User: The target is a KfrA N-terminal DNA-binding domain-containing protein from Endozoicomonas, possibly just one domain of it. What site does this 68-residue minibinder occupy?

Target sequence: MESDNLEKLQHRVTEAEAFEASILRNLEETQHRVGECSERLTRLNSQMALLESSHEADEELAKKMDALKTELDDAEAVYREQTAQESRLQKMELDAINHLKVARNELKIAQLKSGS

Starting binder: SRIAFLIYMIINIIYKIISALRELRDDDDDDDGDGRRTRRYIKRLARQLLRLLDDLVVVAAADDADDD

Modelled complex:
Amino acid sequence: MESDNLEKLQHRVTEAEAFEASILRNLEETQHRVGECSERLTRLNSQMALLESSHEADEELAKKMDALKTELDDAEAVYREQTAQESRLQKMELDAINHLKVARNELKIAQLKSGS
Amino acid sequence: SRIAFLIYMIINIIYKIISALRELRDDDDDDDGDGRRTRRYIKRLARQLLRLLDDLVVVAAADDADDD
Repeated sequence: MESDNLEKLQHRVTEAEAFEASILRNLEETQHRVGECSERLTRLNSQMALLESSHEADEELAKKMDALKTELDDAEAVYREQTAQESRLQKMELDAINHLKVARNELKIAQLKSGS
Repeated sequence: SRIAFLIYMIINIIYKIISALRELRDDDDDDDGDGRRTRRYIKRLARQLLRLLDDLVVVAAADDADDD
């Protein structure tokens, strides 16, 4: 009866640990993608600044700038999406850490009661 | 505009640095692994912030030359 309860509490800790680890992996992957999006935006902004500084008024330059503007709009949308996902995962990670702390404390208390 | 989005990105990173610093302060029974991960993340964000500030100068300079 009591050893059965300790086994259930240990299982809950193991599940909470696995869930937290999964969220942390996803968070780290998303943070990496945010960094990649930032690097892409840096490259696109540098390319646009170079074209803008040329001051040559020809049709080919205008076409290049329009294409680059479309790429910038896309990169900005992806950045917004990835940072929103990061924020969601950060909230989930905090929640997972708190649940893990609670599960570990309940197990610790039950183990101490069992020892006395 | 590109300047507005760069400022948005910079504010975003500053917010995340502040949040991470508060996380470090709140951790009383610190597992060295968690604190080390958070410090590494802050270092990465700080490098990104410096890059974005450089980008802002470049974009603002180009905008001044062309903005008539």

Model: The site is a helical surface mixing acidic, small polar and hydrophobic side chains. All structures and binding outcomes here are computed predictions, not experimental measurements.

On the binder's first helix, Phe5, Tyr8 and Met9 gather around target Tyr79, while Arg2 and Lys16 form salt bridges with target Glu52 and Glu86, respectively. The second helix runs along the target from Leu24 to Ala49. Each variant is made from, and compared with, the incumbent, the best binder so far.

User: What does Asp55 to Ala do?

Model: Predicted binding is stronger, and this variant becomes the incumbent. Asp55, on the second helix, hydrogen-bonds to target Thr42, which alanine only grazes. Elsewhere, binder Arg2 and Leu6 gain contacts with target Asn45, and binder Arg37 trades target Leu24 for a salt bridge with Glu28. Shedding a negative charge against an acidic target may outweigh the lost bond.

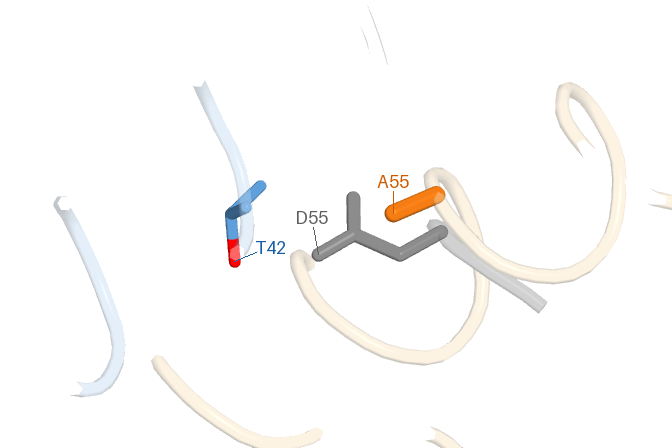
Asp55 to Ala beside target Thr42, with the old side chain gray, the new one orange and the target blue. These views use one predicted model apiece and draw its polar contacts as dashes; the description keeps to bonds found in a majority of the models.

User: And Gln48 to Lys?

Model: The calculation strongly disfavors it. Gln48, on the second helix, brushes target Gly35 and Ser38. Lysine settles against Gly35, but binder Arg37 loses its salt bridge and Arg2 its bond to the backbone of target Asn45. The cost may lie in these distant disturbances.

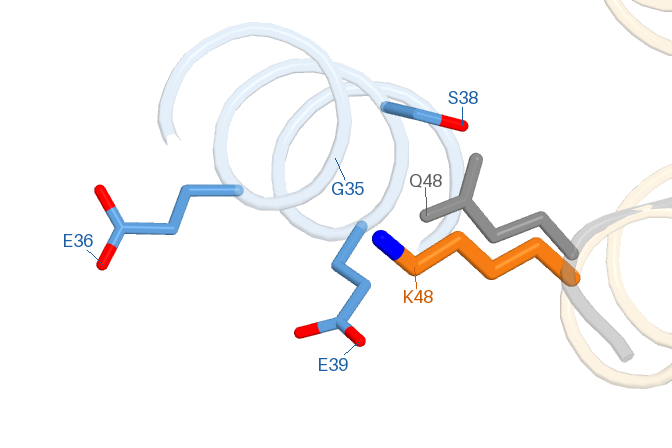
Gln48 to Lys near target Gly35, Glu36, Ser38 and Glu39.

User: Glu23 to Gln with Asp34 to Ser?

Model: The pair is predicted to be harmless, though no improvement, so the incumbent stays. Neither position keeps a lasting contact with the target, before or after.

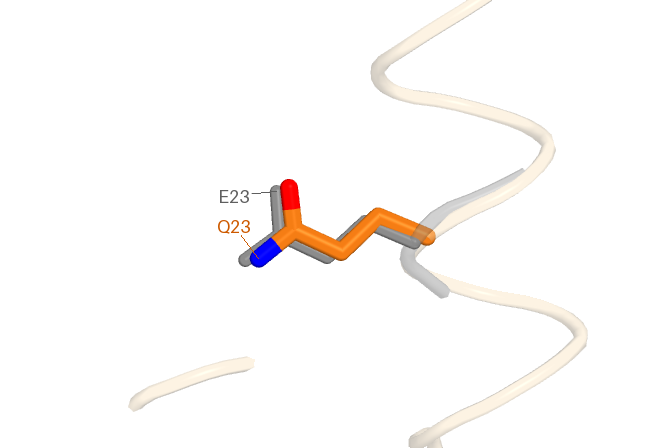
Glu23 to Gln, with no target residue close enough to draw.

User: What about Gln48 to Glu with Asp66 to Ala?

Model: Predicted binding is about the same. Glu48 hydrogen-bonds to target Ser38, while Ala66, in the binder's tail, gives up a faint contact with target Glu52. An added hydrogen bond need not bring a net gain.

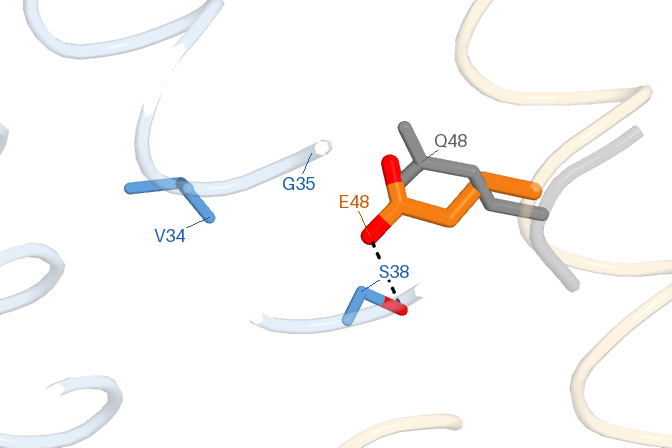
Gln48 to Glu near target Val34, Gly35 and Ser38.

User: Arg2 to Asn?

Model: This variant underperforms in silico. Arginine hydrogen-bonds to target Asn45, lies against Met48 and pairs with Glu52. The shorter, neutral asparagine keeps only a bond to Asn45, suggesting that reach and charge matter here.

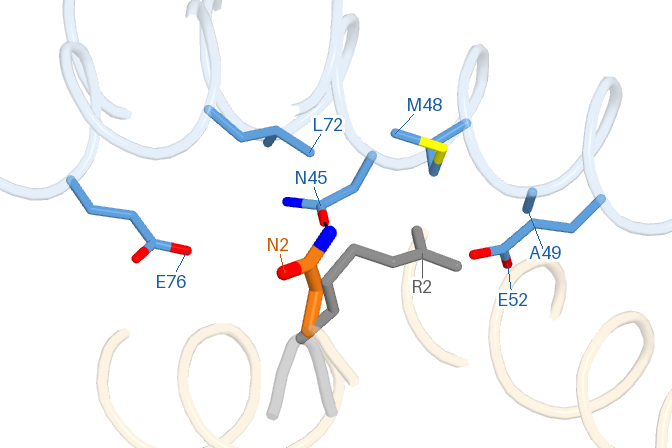
Arg2 to Asn near target Asn45, Met48 and Glu52.

User: Leu52 to Ser together with Ala62 to Leu?

Model: The calculation has no clear preference. On the second helix, Ser52 turns light contact with target Ser38 and Thr42 into a hydrogen bond to Thr42. Leu62 rests on target Ala49 just as alanine does, so its bulk finds no new partner.

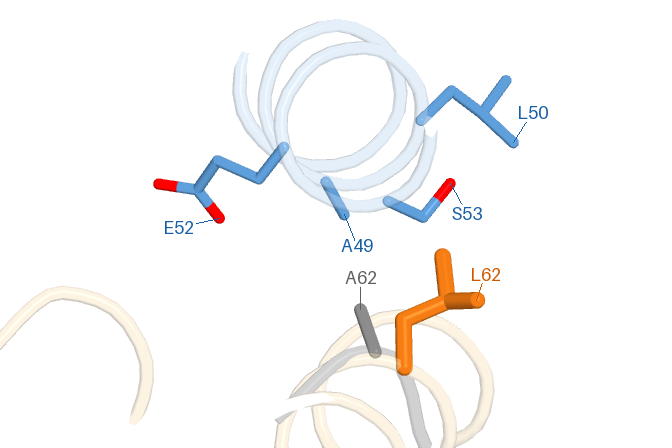
Ala62 to Leu near target Ala49, Leu50, Glu52 and Ser53.

User: How do Tyr8 to Lys and Gln48 to His fare?

Model: They are predicted to be very harmful, and the binder cannot be placed reliably. Losing the aromatic packing of Tyr8 on target Tyr79 is a plausible cause, but the histidine could also contribute.

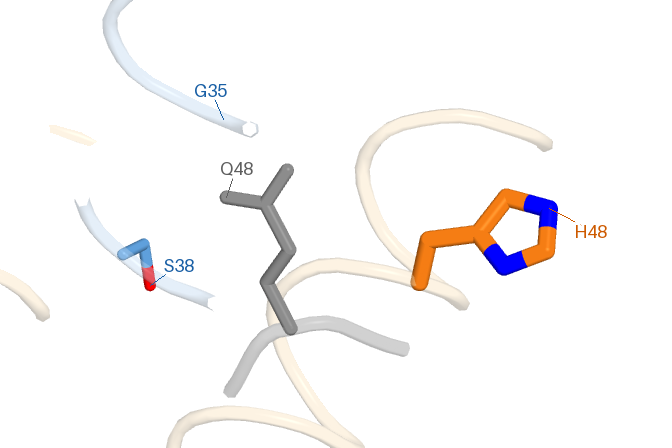
Gln48 to His near target Gly35 and Ser38, with the variant laid onto the earlier pose.

User: Asp63 to Tyr?

Model: Predicted binding hardly changes. Neither side chain, late in the second helix, holds onto the target in this pose, although binder Arg51 gains a contact with target Glu39.

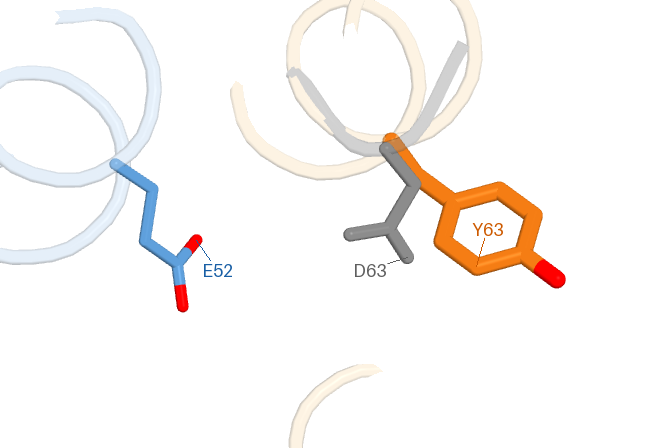
Asp63 to Tyr near target Glu52.

User: Arg2 to Ala plus Asp66 to Phe?

Model: Predicted binding is weaker. Phe66 lies against target Glu52 and His55, but Ala2 retains only a glancing contact with target Asn45. Losing arginine's interactions probably explains the result, as with Asn2, though the two replacements are not separated.

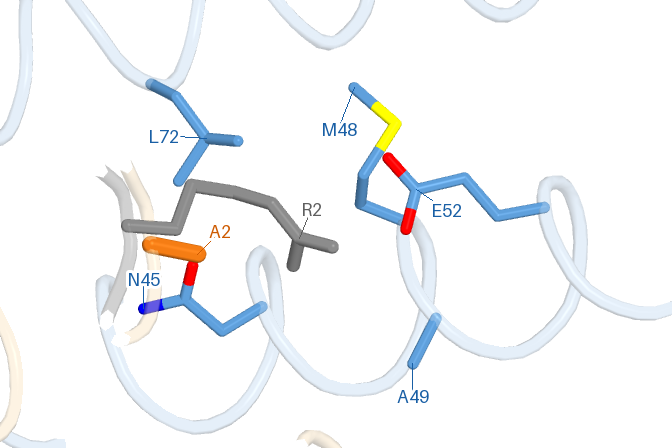
Arg2 to Ala near target Asn45, Met48 and Glu52.

User: And Asp66 to Ala alone?

Model: It is neutral in silico. The tail aspartate only skims target Glu52, so there is presumably little repulsion to relieve.

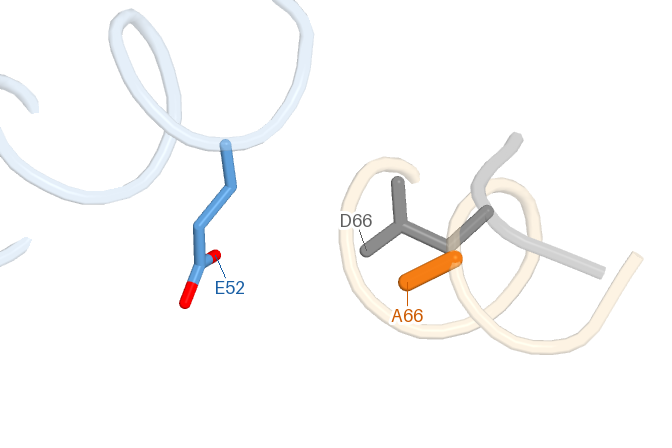
Asp66 to Ala near target Glu52.

User: What comes of Ile18 to Ala, Leu52 to Gln and Asp63 to Tyr?

Model: The calculation favors this variant, and all three replacements enter the incumbent. Gln52 hydrogen-bonds to target Ser38, which leucine only brushes. Tyr63 now hydrogen-bonds to target Asn45 and spreads its ring over Asn45, Met48 and Ala49. Position 18, on the first helix, stays out of contact.

The pose shifts, taking binder Arg2 from target Asn45 and Met48 to Lys69, Leu72 and Asp73. Since Tyr63 alone makes no difference, its new role seems to depend on one or both accompanying replacements.

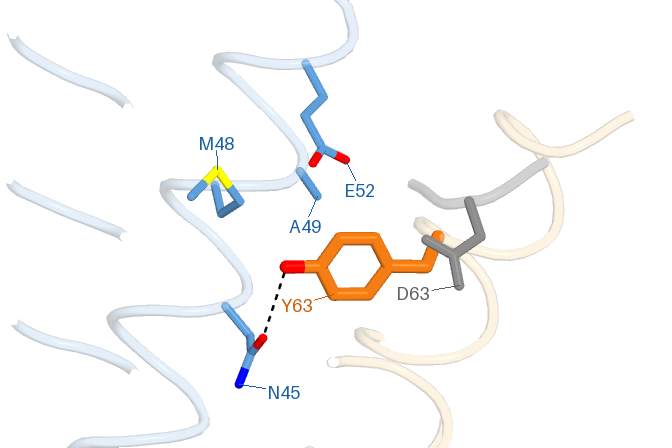
Asp63 to Tyr near target Asn45, Met48 and Ala49, with the old binder laid onto the new pose.

User: From there, Gln48 to Lys with Asp66 to Ala?

Model: Predicted binding is much weaker. Both positions lose their faint contacts, Gln48 with target Glu39 and Asp66 with target Ala49 and Ser53. Binder Tyr41 and Tyr63 also lose hydrogen bonds to target Gln31 and Asn45. Lysine is the likelier culprit given its earlier result, though its own contacts do not show why.

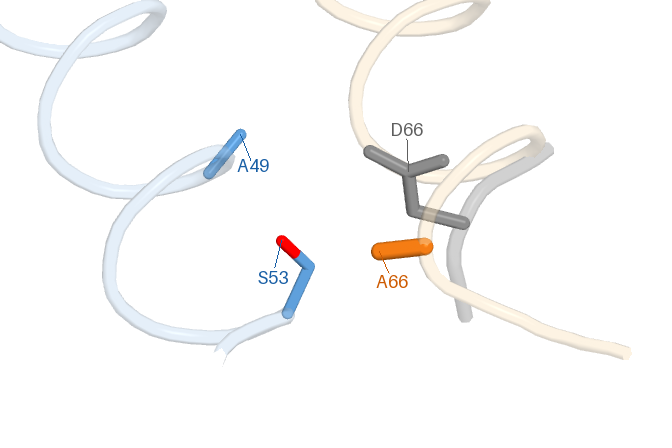
Asp66 to Ala near target Ala49 and Ser53, with the old binder laid onto the new pose.

User: What about just Asp66 to Ala on this incumbent?

Model: It is predicted to be harmless, without earning a place. Ala66 settles on target Ser53, and binder Tyr63 reaches target Glu52. This points to Lys48 as the problem in the preceding pair.

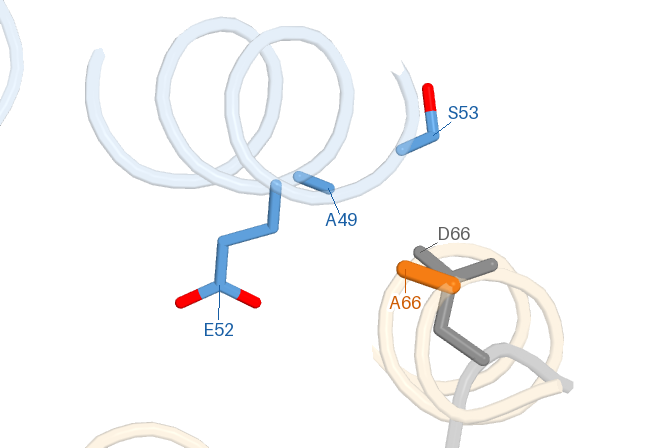
Asp66 to Ala near target Ala49, Glu52 and Ser53.

User: Tyr63 to Leu?

Model: It underperforms badly in silico. Leucine keeps neither the bond to target Asn45 nor the surrounding packing, and the pose shifts, returning binder Arg2 to target Met48 and Glu52. Tyrosine's ring and hydroxyl appear to support the newer pose in a way that hydrophobicity alone cannot.

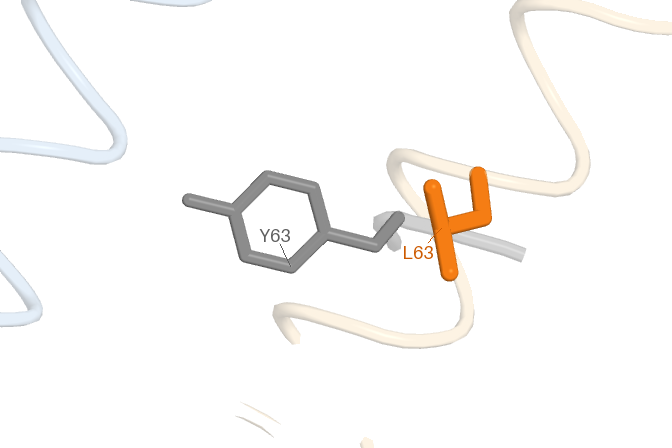
Tyr63 to Leu, with the old binder laid onto the new pose and no target residue close enough to draw.

User: Met9 to Tyr?

Model: This is heavily disfavored by the calculation, with no dependable pose. Flexible methionine fits among target Ser38, Leu41 and Tyr79, where a rigid ring may be too bulky.

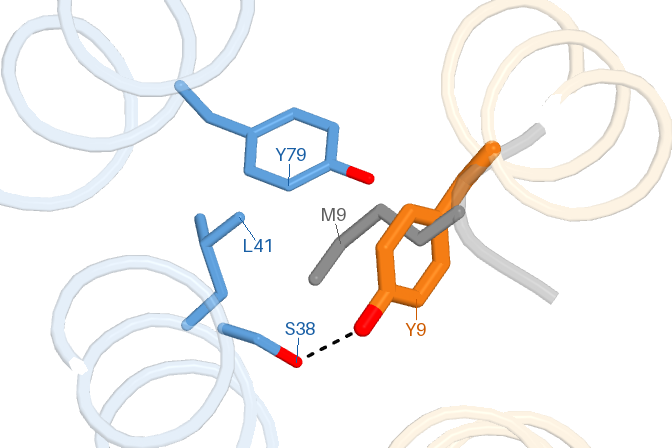
Met9 to Tyr near target Ser38, Leu41 and Tyr79.

User: Tyr63 to Pro?

Model: Predicted binding is far weaker, and the binder's placement becomes uncertain. Proline cannot reproduce tyrosine's hold on target Asn45, Met48 and Ala49, and it may also distort the second helix.

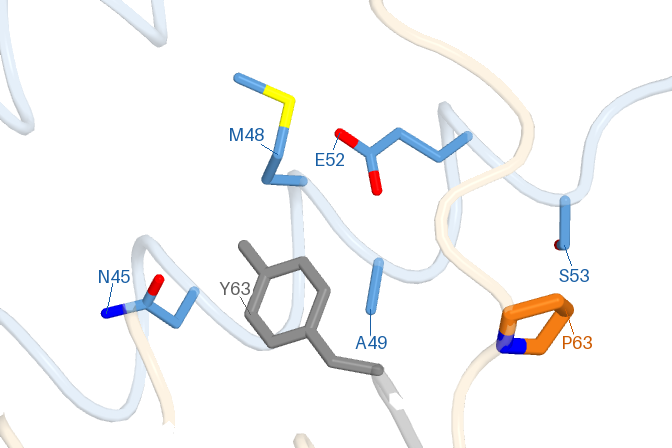
Tyr63 to Pro near target Asn45, Met48 and Ala49, with the variant laid onto the earlier pose.

User: Thr38 to Arg with Leu56 to Lys?

Model: This variant outperforms the incumbent in silico and replaces it. Where threonine has no lasting contact, Arg38 lies on target Leu24 and forms a salt bridge with Glu28. Lys56 hydrogen-bonds to target Ser38 and Thr42, which leucine merely grazes, and binder Lys16 gains packing against target Glu86. Both new second-helix side chains seem suited to this polar, acidic surface, but their contributions cannot be separated.

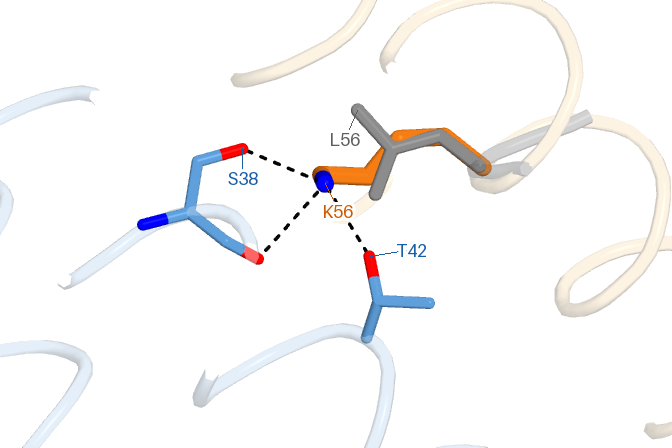
Leu56 to Lys near target Ser38 and Thr42.

User: Arg38 to Thr with Gln52 to Leu?

Model: These reversions are predicted to be very harmful. Thr38 lets go of target Leu24 and Glu28, and Leu52 exchanges the bond to target Ser38 for a light touch on Thr42. The pose shifts, and binder Arg2 swings back to target Glu52. One or both of Arg38 and Gln52 probably help hold the incumbent's arrangement.

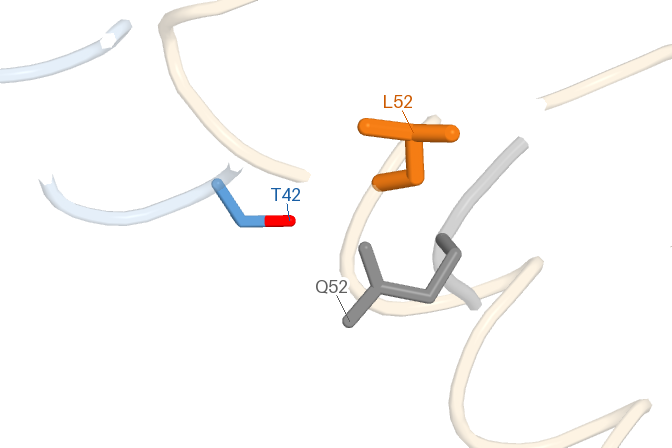
Gln52 to Leu near target Thr42, with the old binder laid onto the new pose.

User: Arg2 to Asn, Ser19 to Gly and Gln48 to Lys?

Model: The calculation strongly disfavors them and yields no trustworthy pose. Asn2 cannot make arginine's salt bridges to target Asp73 and Glu76, Lys48 is already disfavored alone, and glycine may loosen the first helix at a position with no steady target contact. Any of these could contribute.

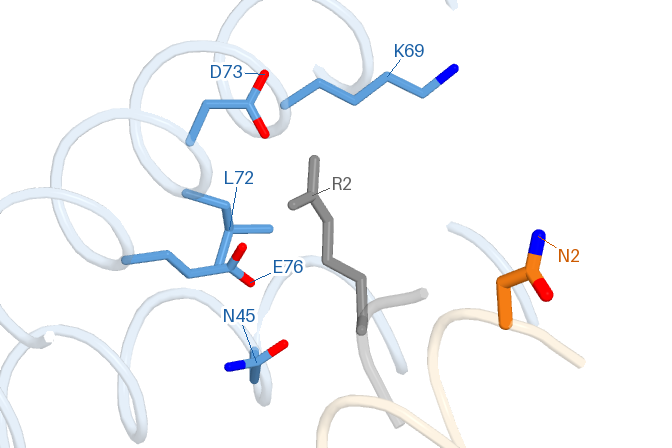
Arg2 to Asn near target Lys69, Leu72, Asp73 and Glu76, with the variant laid onto the earlier pose.

User: Which design is best overall?

Model: It carries Ile18 to Ala, Thr38 to Arg, Leu52 to Gln, Asp55 to Ala, Leu56 to Lys and Asp63 to Tyr. Its predicted binding is far stronger than the starting binder's, and its interface is modelled with confidence.

Final binder: SRIAFLIYMIINIIYKIASALRELRDDDDDDDGDGRRRRRYIKRLARQLLRQLDAKVVVAAAYDADDD

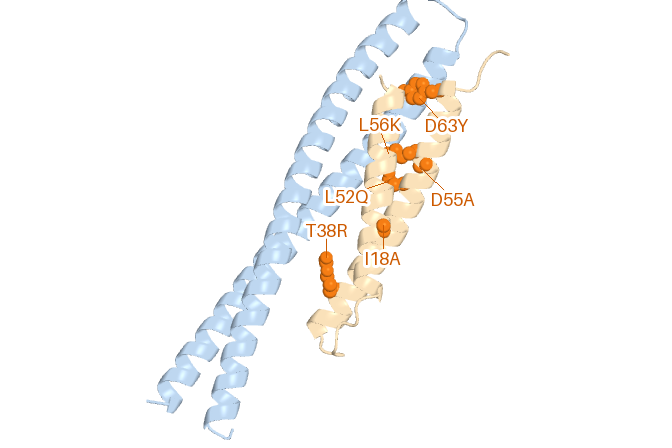
The final complex, with the target pale blue, the binder pale orange and side chains that differ from the start as orange spheres.

User: What does this target want from a binder?

Model: The predictions favor a hydrophobic center flanked by long, positive side chains. Binder Phe5, Tyr8 and a flexible Met9 surround target Tyr79. Binder Arg2 pairs with target Asp73 and Glu76, Lys16 with target Glu86, and Arg37 and Arg38 with target Glu28, although Phe5, Lys16 and Arg37 are never varied.

Along the second helix, they favor Ala55 over aspartate, long hydrogen-bond donors at 52 and 56 facing target Ser38 and Thr42, and, in that company, Tyr63 against target Asn45, Met48 and Ala49. They disfavor short side chains at binder position 2, tyrosine at 9, and leucine or proline at 63. Positive charge also needs the right location, since every variant with Lys48 fares far worse in silico.